# Fitting a minibinder to a Bacillus phosphotransferase

The binder covered a largely helical surface of a phosphotransferase from Bacillus sp. FJAT-49711, where aromatic side chains lay among acidic and polar ones. All structures and binding outcomes described here came from computation, not measurement.

Target sequence: MKDCYEQLHTQINKFSKTLNYFGLVHNDLHQGNLHIVNGEIVLFDFDDCTYQFFAQDLAVSIYHAIWTGTSFHSEWEDFPNYFLTHLLEGYLSERQLSKEMYEQLLILLQMRELFLYNLFKEKWNPESMQDWQFEILQELELNLIEKRIPYEQELEKVRHYFKKGR

Starting minibinder, 64 residues: MYERLKMMFAKDQEEYADILEAARRAEEAGLSDMEILSIVLSMAQEKGSAEYAKKTRRVMMSLQ

Structure prediction before any mutation:
């Protein structure tokens, strides 16, 4: 796993940290940190805020939403495309999506999976680990070793939203 | 939880009616979401359903 971290860290650090694509992000933007008040979204739990590429908030939201959605909506084969389309159209109403952000997103999704792997390895006690926990760790490890990009095929279908940036 | 599991098994509800009934009864008995999912996982593995066993493990992970 150290080689995986070093490789991903090297890849993401090749991008310039310009104000259009790098700044303060929430860094934990999933449904548990959202509330709807009068039809408007209110964000909570800014404890994890940091300076990072803006694609990081997209990566966290995408990973969580598609992981959960494909687990519960098995009859909806196009759920990932439905979610991504609405997310990216919403993002475009406020900010640009560049080709550099697409490349960053692919790297950051792998880094999210690495983060979860390390989190669960720390959280779950090997001496009391249940079989399902062990199988999850094996799945995450295999994905990381084989350098699989989470939801790569689904992201390719929405790549056209990402344009040449400034 | 039971309503969400009905969605997970939506394409095959008749084939997995026993699993869904066990989940319903477990929820009525006050078992936690993780306890319900453990029952579902065990039953899916016993029936040889690799697809639903994988989906169930992924839901269990998402609750962490």
């Amino acid at each position: 796993m150290k080689d995986c971290y070093e490789q991903l860290h090297t890849q993401i650090n090749k991008f310039s940290k310009t104000l259009n694509y790098f700044g303060l992000v929430h860094n934990d933007l999933h449904q548990g940190n959202l509330h709807i008040v009068n039809g408007e979204i209110v964000l909570f739990d800014f404890d994890d805020c940091t300076y990072q590429f803006f694609a990081q908030d997209l990566a966290v939201s995408i990973y969580h939403a598609i992981w959960t959605g494909t687990s519960f909506h098995s009859e909806w084969e196009d759920f990932p495309n439905y979610f991504l389309t609405h997310l990216l159209e919403g993002y475009l109403s406020e900010r640009q999506l560049s080709k550099e952000m697409y490349e960053q997103l692919l790297i950051l999704l792998q880094m999210r999976e690495l983060f979860l792997y390390n989190l669960f390895k720390e959280k779950w006690n090997p001496e009391s680990m249940q079989d399902w926990q062990f199988e999850i760790l094996q799945e995450l490890e295999l994905n990381l070793i084989e350098k699989r990009i989470p939801y790569e095929q689904e992201l390719e279908k929405v790549r056209h939203y990402f344009k040449k940036g400034r | 939880m039971y309503e969400r599991l009905k969605m997970m098994f939506a394409k095959d509800q008749e084939e997995y009616a026993d699993i869904l009934e066990a989940a319903r009864r477990a929820e009525e008995a006050g078992l936690s979401d993780m306890e319900i999912l453990s029952i579902v996982l065990s039953m899916a593995q016993e029936k040889g359903s690799a697809e639903y066993a994988k989906k169930t493990r992924r839901v269990m992970m998402s609750l962490q």

Binder helix 1 lay against target F72 and H73, while helix 4 reached across W67, F120 and W132. Each variant was built on the current lead, initially the starting design, and compared with it. Replacements always refer to the binder, and the residues they touched belong to the target.

## 1. L41F + R57N

L41 in helix 3 rested on target W132, and R57 in helix 4 lay against W132, E135 and I136. Predicted binding was weaker than for the current lead. No reliable pose emerged. Asparagine may have been too short to cover this patch, or phenylalanine too bulky at 41.

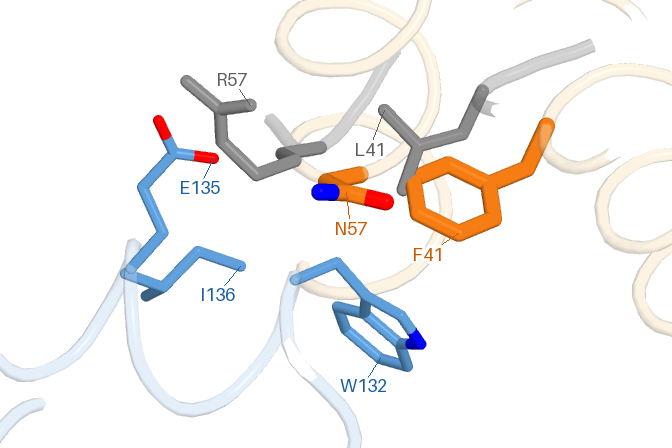
R57N and L41F near target W132, E135 and I136, with old side chains gray, new ones orange and target residues blue. Throughout, dashed lines are the polar contacts of just the one model drawn; the text goes by what most predictions agree on, which may be fewer bonds.

## 2. K11L + K54E + S62T

Loop residue K11 touched target E75 and formed a salt bridge with E77. In helix 4, K54 grazed E139, and S62 grazed W67 and T68. These replacements were predicted to lower binding, and the binder's placement became uncertain. Removing two positive charges and adding a negative one probably suited the nearby glutamates poorly.

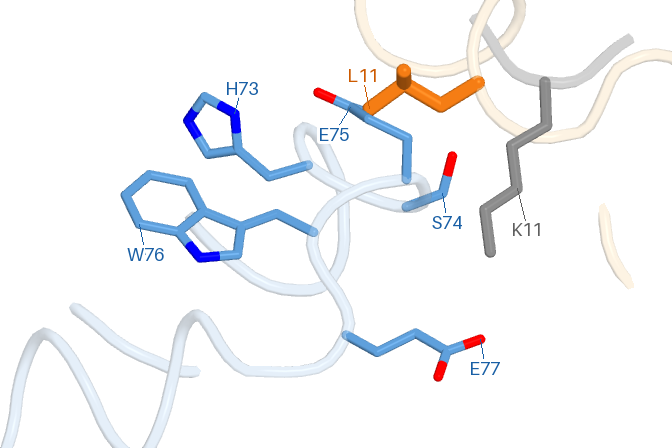
K11L, overlaid on the earlier pose, near target E75 and E77.

## 3. A10R + Q64L

A10, in a loop, touched target E75, and the terminal Q64 lay against F120 and W132. The modelled binder engaged the target less readily, without a dependable pose. Arginine near an acid and leucine near aromatic rings were both chemically plausible, so the contacts offered no explanation.

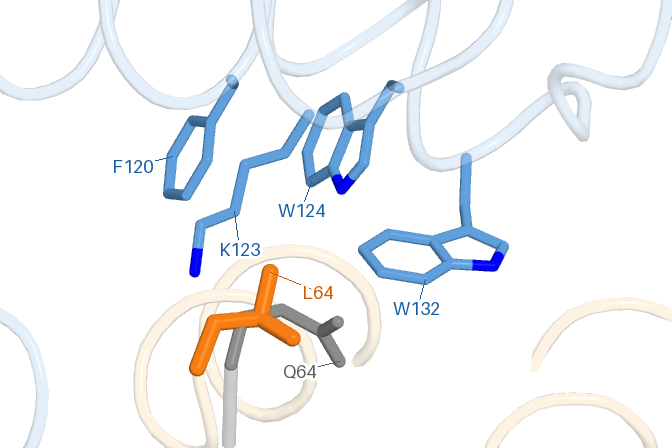
Q64L near target F120 and W132.

## 4. Y52N + K55Y + R58W

In helix 4, Y52 had no lasting target contact, and K55 touched S74. R58 lay on W67 and made a backbone hydrogen bond with it, besides a hydrogen bond to Y151. The variant was predicted to rank below the current lead. Its pose was unresolved, perhaps because rigid rings fitted poorly where flexible chains had been.

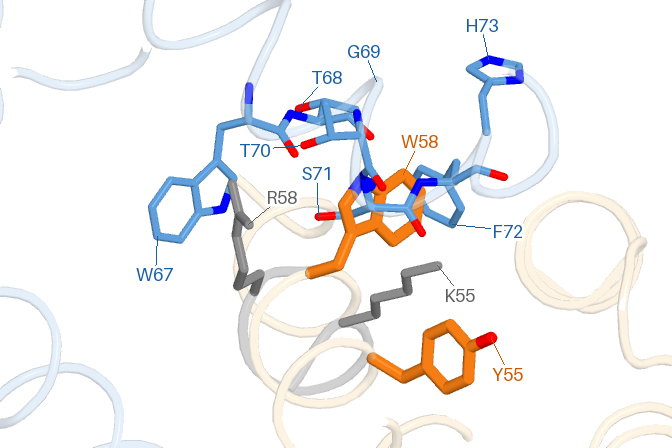
R58W and K55Y, overlaid on the earlier pose, near target W67, S71 and F72.

## 5. M8Y + M61L

M8 in helix 1 nestled against target F72, with backbone hydrogen bonds to F72 and S74. M61 in helix 4 contacted W67, F120 and I136. The pair was expected to weaken the complex, and no convincing arrangement was found. Either site may have needed methionine's slender, unbranched shape.

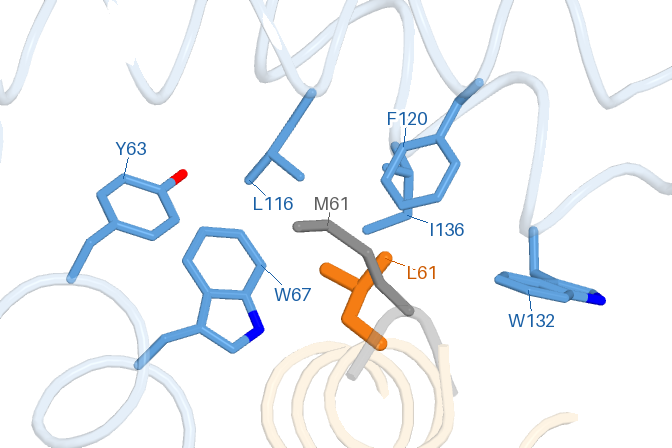
M61L, overlaid on the earlier pose, near target W67, F120 and I136.

## 6. R58E + M61Y

Binder R58 and M61 both bordered target W67, with M61 also reaching F120 and I136. Computed binding fell below that of the current lead, leaving no trustworthy pose. Glutamate reversed a charge facing an acidic region, and tyrosine may have crowded methionine's hydrophobic site.

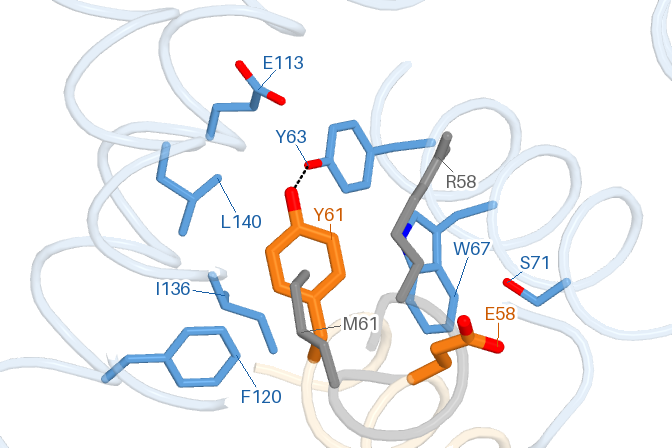
M61Y and R58E near target W67, F120 and I136.

## 7. R58V + M61F

The same two neighbors of target W67 were exchanged for hydrophobic residues. This was predicted to reduce binding, again without a settled pose. Valine is a poor helix former, which may have mattered. Leucine, tyrosine and phenylalanine at 61 had now all accompanied losses, suggesting a preference for methionine, although none was tested alone.

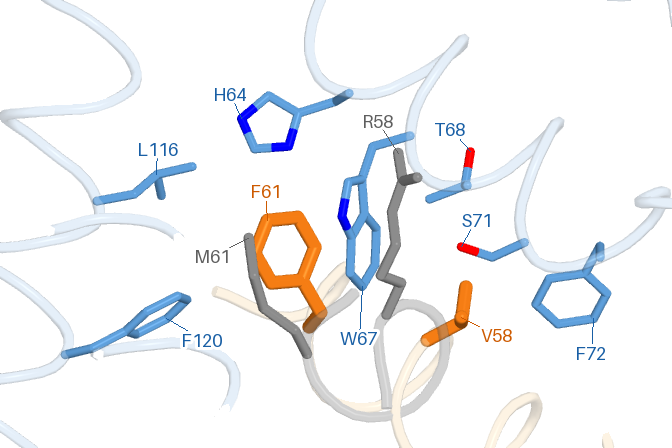
M61F and R58V near target W67 and F120.

## 8. K55R + R57F

In helix 4, K55 touched target S74, and R57 stretched along W132, E135 and I136. The modelled binder engaged the target far more readily and became the current lead.

R55 lay against S71 and hydrogen-bonded to S74, while F57 settled among F120, W124, W132 and I136. A phenyl ring probably suited this hydrophobic cluster better than a charged side chain did, though the two replacements could not be judged separately. The pose also shifted. Binder Q45 gained contact with Q130 and W132, including a hydrogen bond to the latter. Binder M34 and M60 left W132, and R58 lost its backbone hydrogen bond with W67.

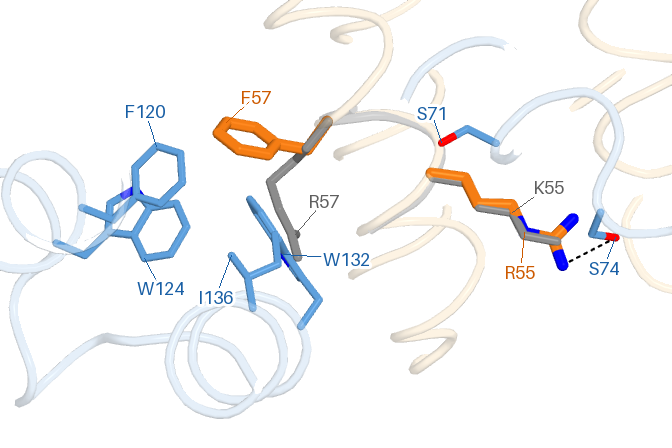
R57F and K55R near target S71, S74, F120, W124, W132 and I136, with the old binder overlaid on the new pose.

## 9. K11N + A53I

Binder K11 now formed a salt bridge with target E75, and A53 in helix 4 sat against W132. The variant was predicted to rank far below the current lead, with no clear pose. Isoleucine may have overfilled the space beside the tryptophan, while asparagine gave up the charge pairing.

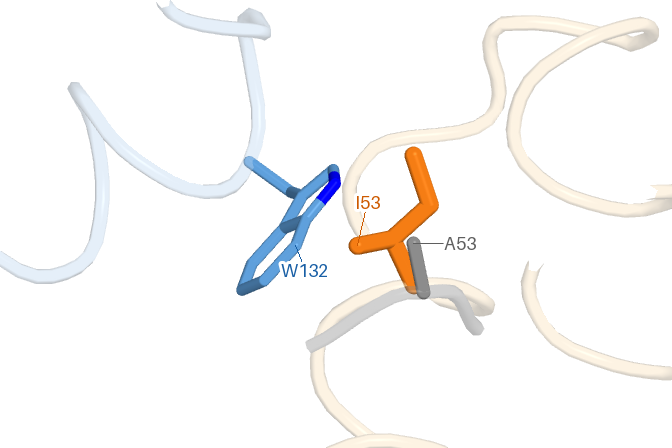
A53I, overlaid on the earlier pose, beside target W132.

## 10. R4F + Q45Y

R4 in helix 1 lay along target F72. Q45 in helix 3 touched Q130 and hydrogen-bonded to W132. The pair was expected to weaken the complex greatly, and placement was unreliable. Aromatic rings may have been unable to reproduce the fit of these flexible polar chains.

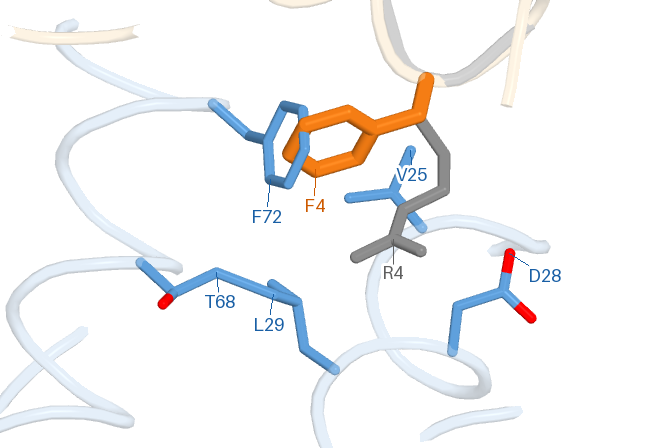
R4F, overlaid on the earlier pose, near target T68 and F72.

## 11. F57W + V59K

F57 occupied the target's cluster of F120, W124, W132 and I136, while V59, also in helix 4, touched T68 and F72. Predicted binding was much weaker than for the current lead, and no firm pose remained. Tryptophan may have been too large, or lysine's charge unwelcome beside F72.

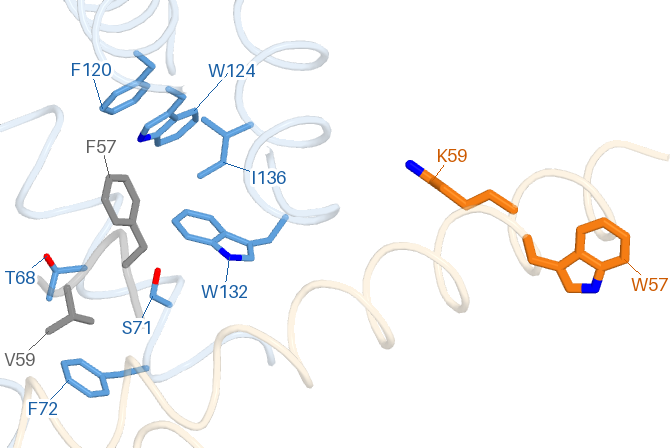
F57W and V59K, overlaid on the earlier pose, near target T68, F72, F120 and W132.

## 12. R4K + M8K

R4 and M8, a turn apart in helix 1, both rested on target F72. The replacements were predicted to lower binding sharply, leaving the pose in doubt. Lysine probably covered the ring less well than arginine's flat guanidinium group or methionine's nonpolar chain.

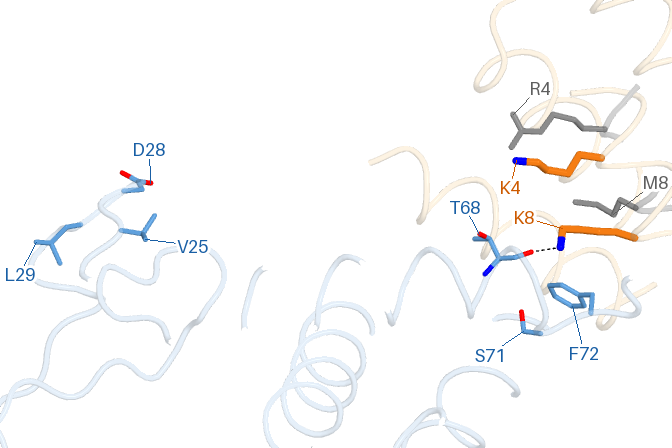
M8K and R4K near target S71 and F72.

## 13. Q45L + K54H

Binder Q45 hydrogen-bonded to target W132 and touched Q130. K54 now lay along W132, E135 and I136, forming salt bridges with E135 and E139. The modelled binder engaged the target far less readily and lacked a credible pose. Leucine's side chain cannot hydrogen-bond, and histidine is short and mostly neutral, so both polar anchors were probably compromised.

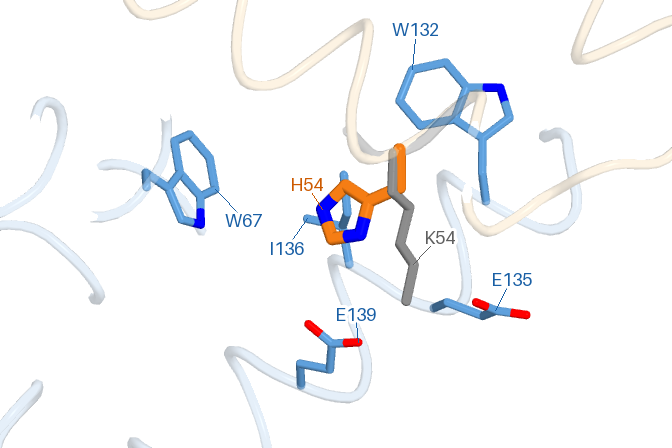
K54H, overlaid on the earlier pose, near target W132, E135 and E139.

## 14. Q45E + A50N

Binder Q45 touched target Q130 and hydrogen-bonded to W132, while A50 in helix 4 touched D131 and W132. The variant was predicted to rank far above the current lead and took its place.

E45 retained glutamine's contacts, including the hydrogen bond. N50 kept alanine's neighbors and added a hydrogen bond to E135. That bond may have helped, as may glutamate's charge accepting a bond from the tryptophan, but neither replacement was isolated.

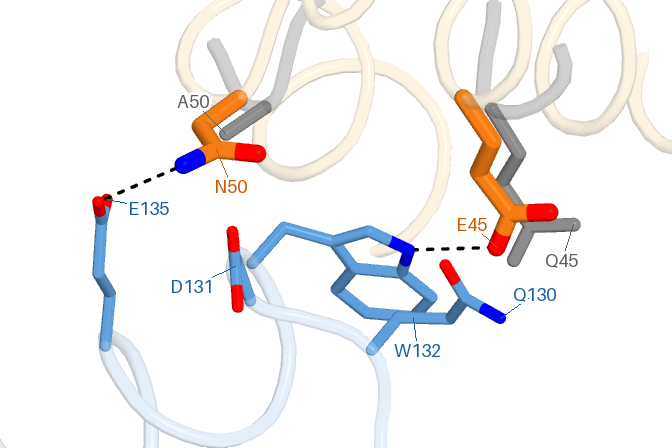
A50N and Q45E near target Q130, D131, W132 and E135.

## 15. L31E + S38R + R58A

Neither L31, in a loop, nor S38, in helix 3, touched the target consistently. R58 lay on W67 and formed a salt bridge with E139. The replacements were expected to strengthen the complex, and this variant became the current lead.

E31 and R38 likewise made no lasting target contact. A58 gave up the salt bridge but stayed against W67 and made a backbone hydrogen bond with T68. Binder F57 also reached W67, while K11 left E75 and S62 lost a hydrogen bond to T68. Small, helix-favoring alanine may have seated helix 4 better than tryptophan, glutamate or valine could, though the other two replacements may have contributed indirectly.

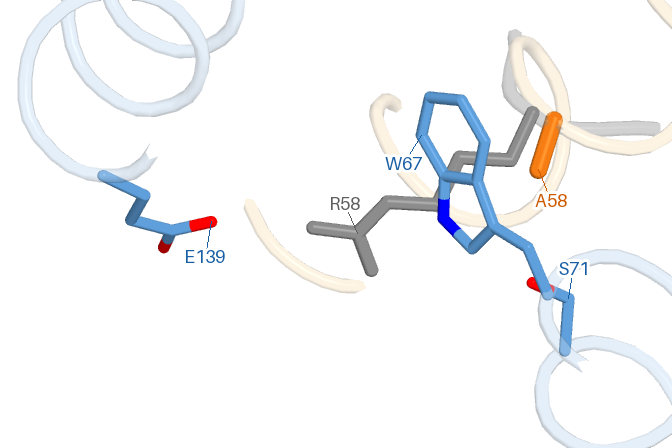
R58A near target W67, S71 and E139.

## 16. R4K + K54Y

Binder R4 rested on target F72, and K54 bridged E135 and E139 while touching W132 and I136. Computed binding was far weaker than for the current lead, with no dependable pose. Tyrosine could not supply the salt bridges, and lysine may have covered F72 poorly. Every variant altering either position had lost ground, always alongside another replacement.

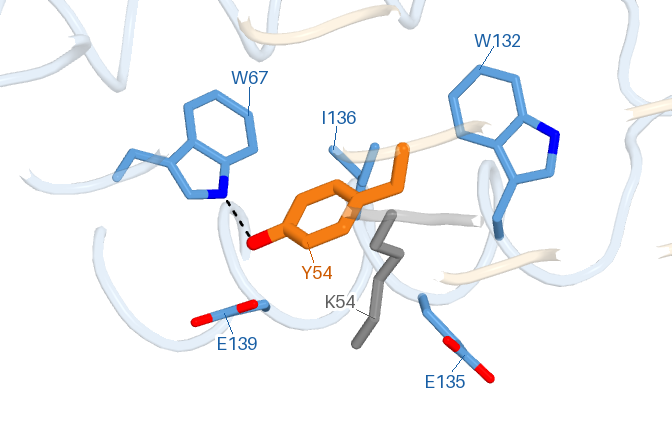
K54Y near target W132, E135 and E139.

## What this target wants from a binder

Variant 15 was the best design, carrying L31E + S38R + Q45E + A50N + K55R + R57F + R58A. It had a confidently modelled interface and was predicted to bind far better than the starting design.

Final sequence: MYERLKMMFAKDQEEYADILEAARRAEEAGESDMEILRIVLSMAEEKGSNEYAKRTFAVMMSLQ

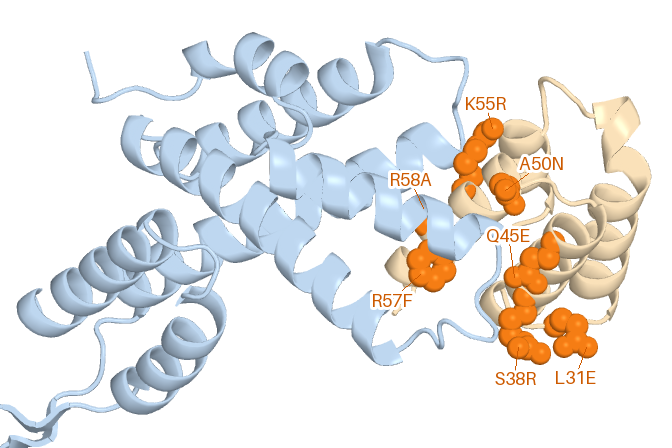
The final complex, with the target pale blue, the binder pale orange and side chains differing from the start as orange spheres.

The predictions favored an interface centered on binder helix 4, with phenylalanine at 57 among target W67, F120, W124, W132 and I136. Around it they favored small residues at 53 and 58 and flexible methionine at 61. Target F72 was best covered by binder R4, M8 and V59. The preferred polar partners were E45 for target W132, N50 for E135, K54 for E135 and E139, and R55 for S71 and S74.

The predictions disfavored variants that removed the positive charge at 54, put lysine beside target F72, or introduced rings at 4, 8, 45, 58 or 61. Because replacements always came in groups, each preference remained an inference.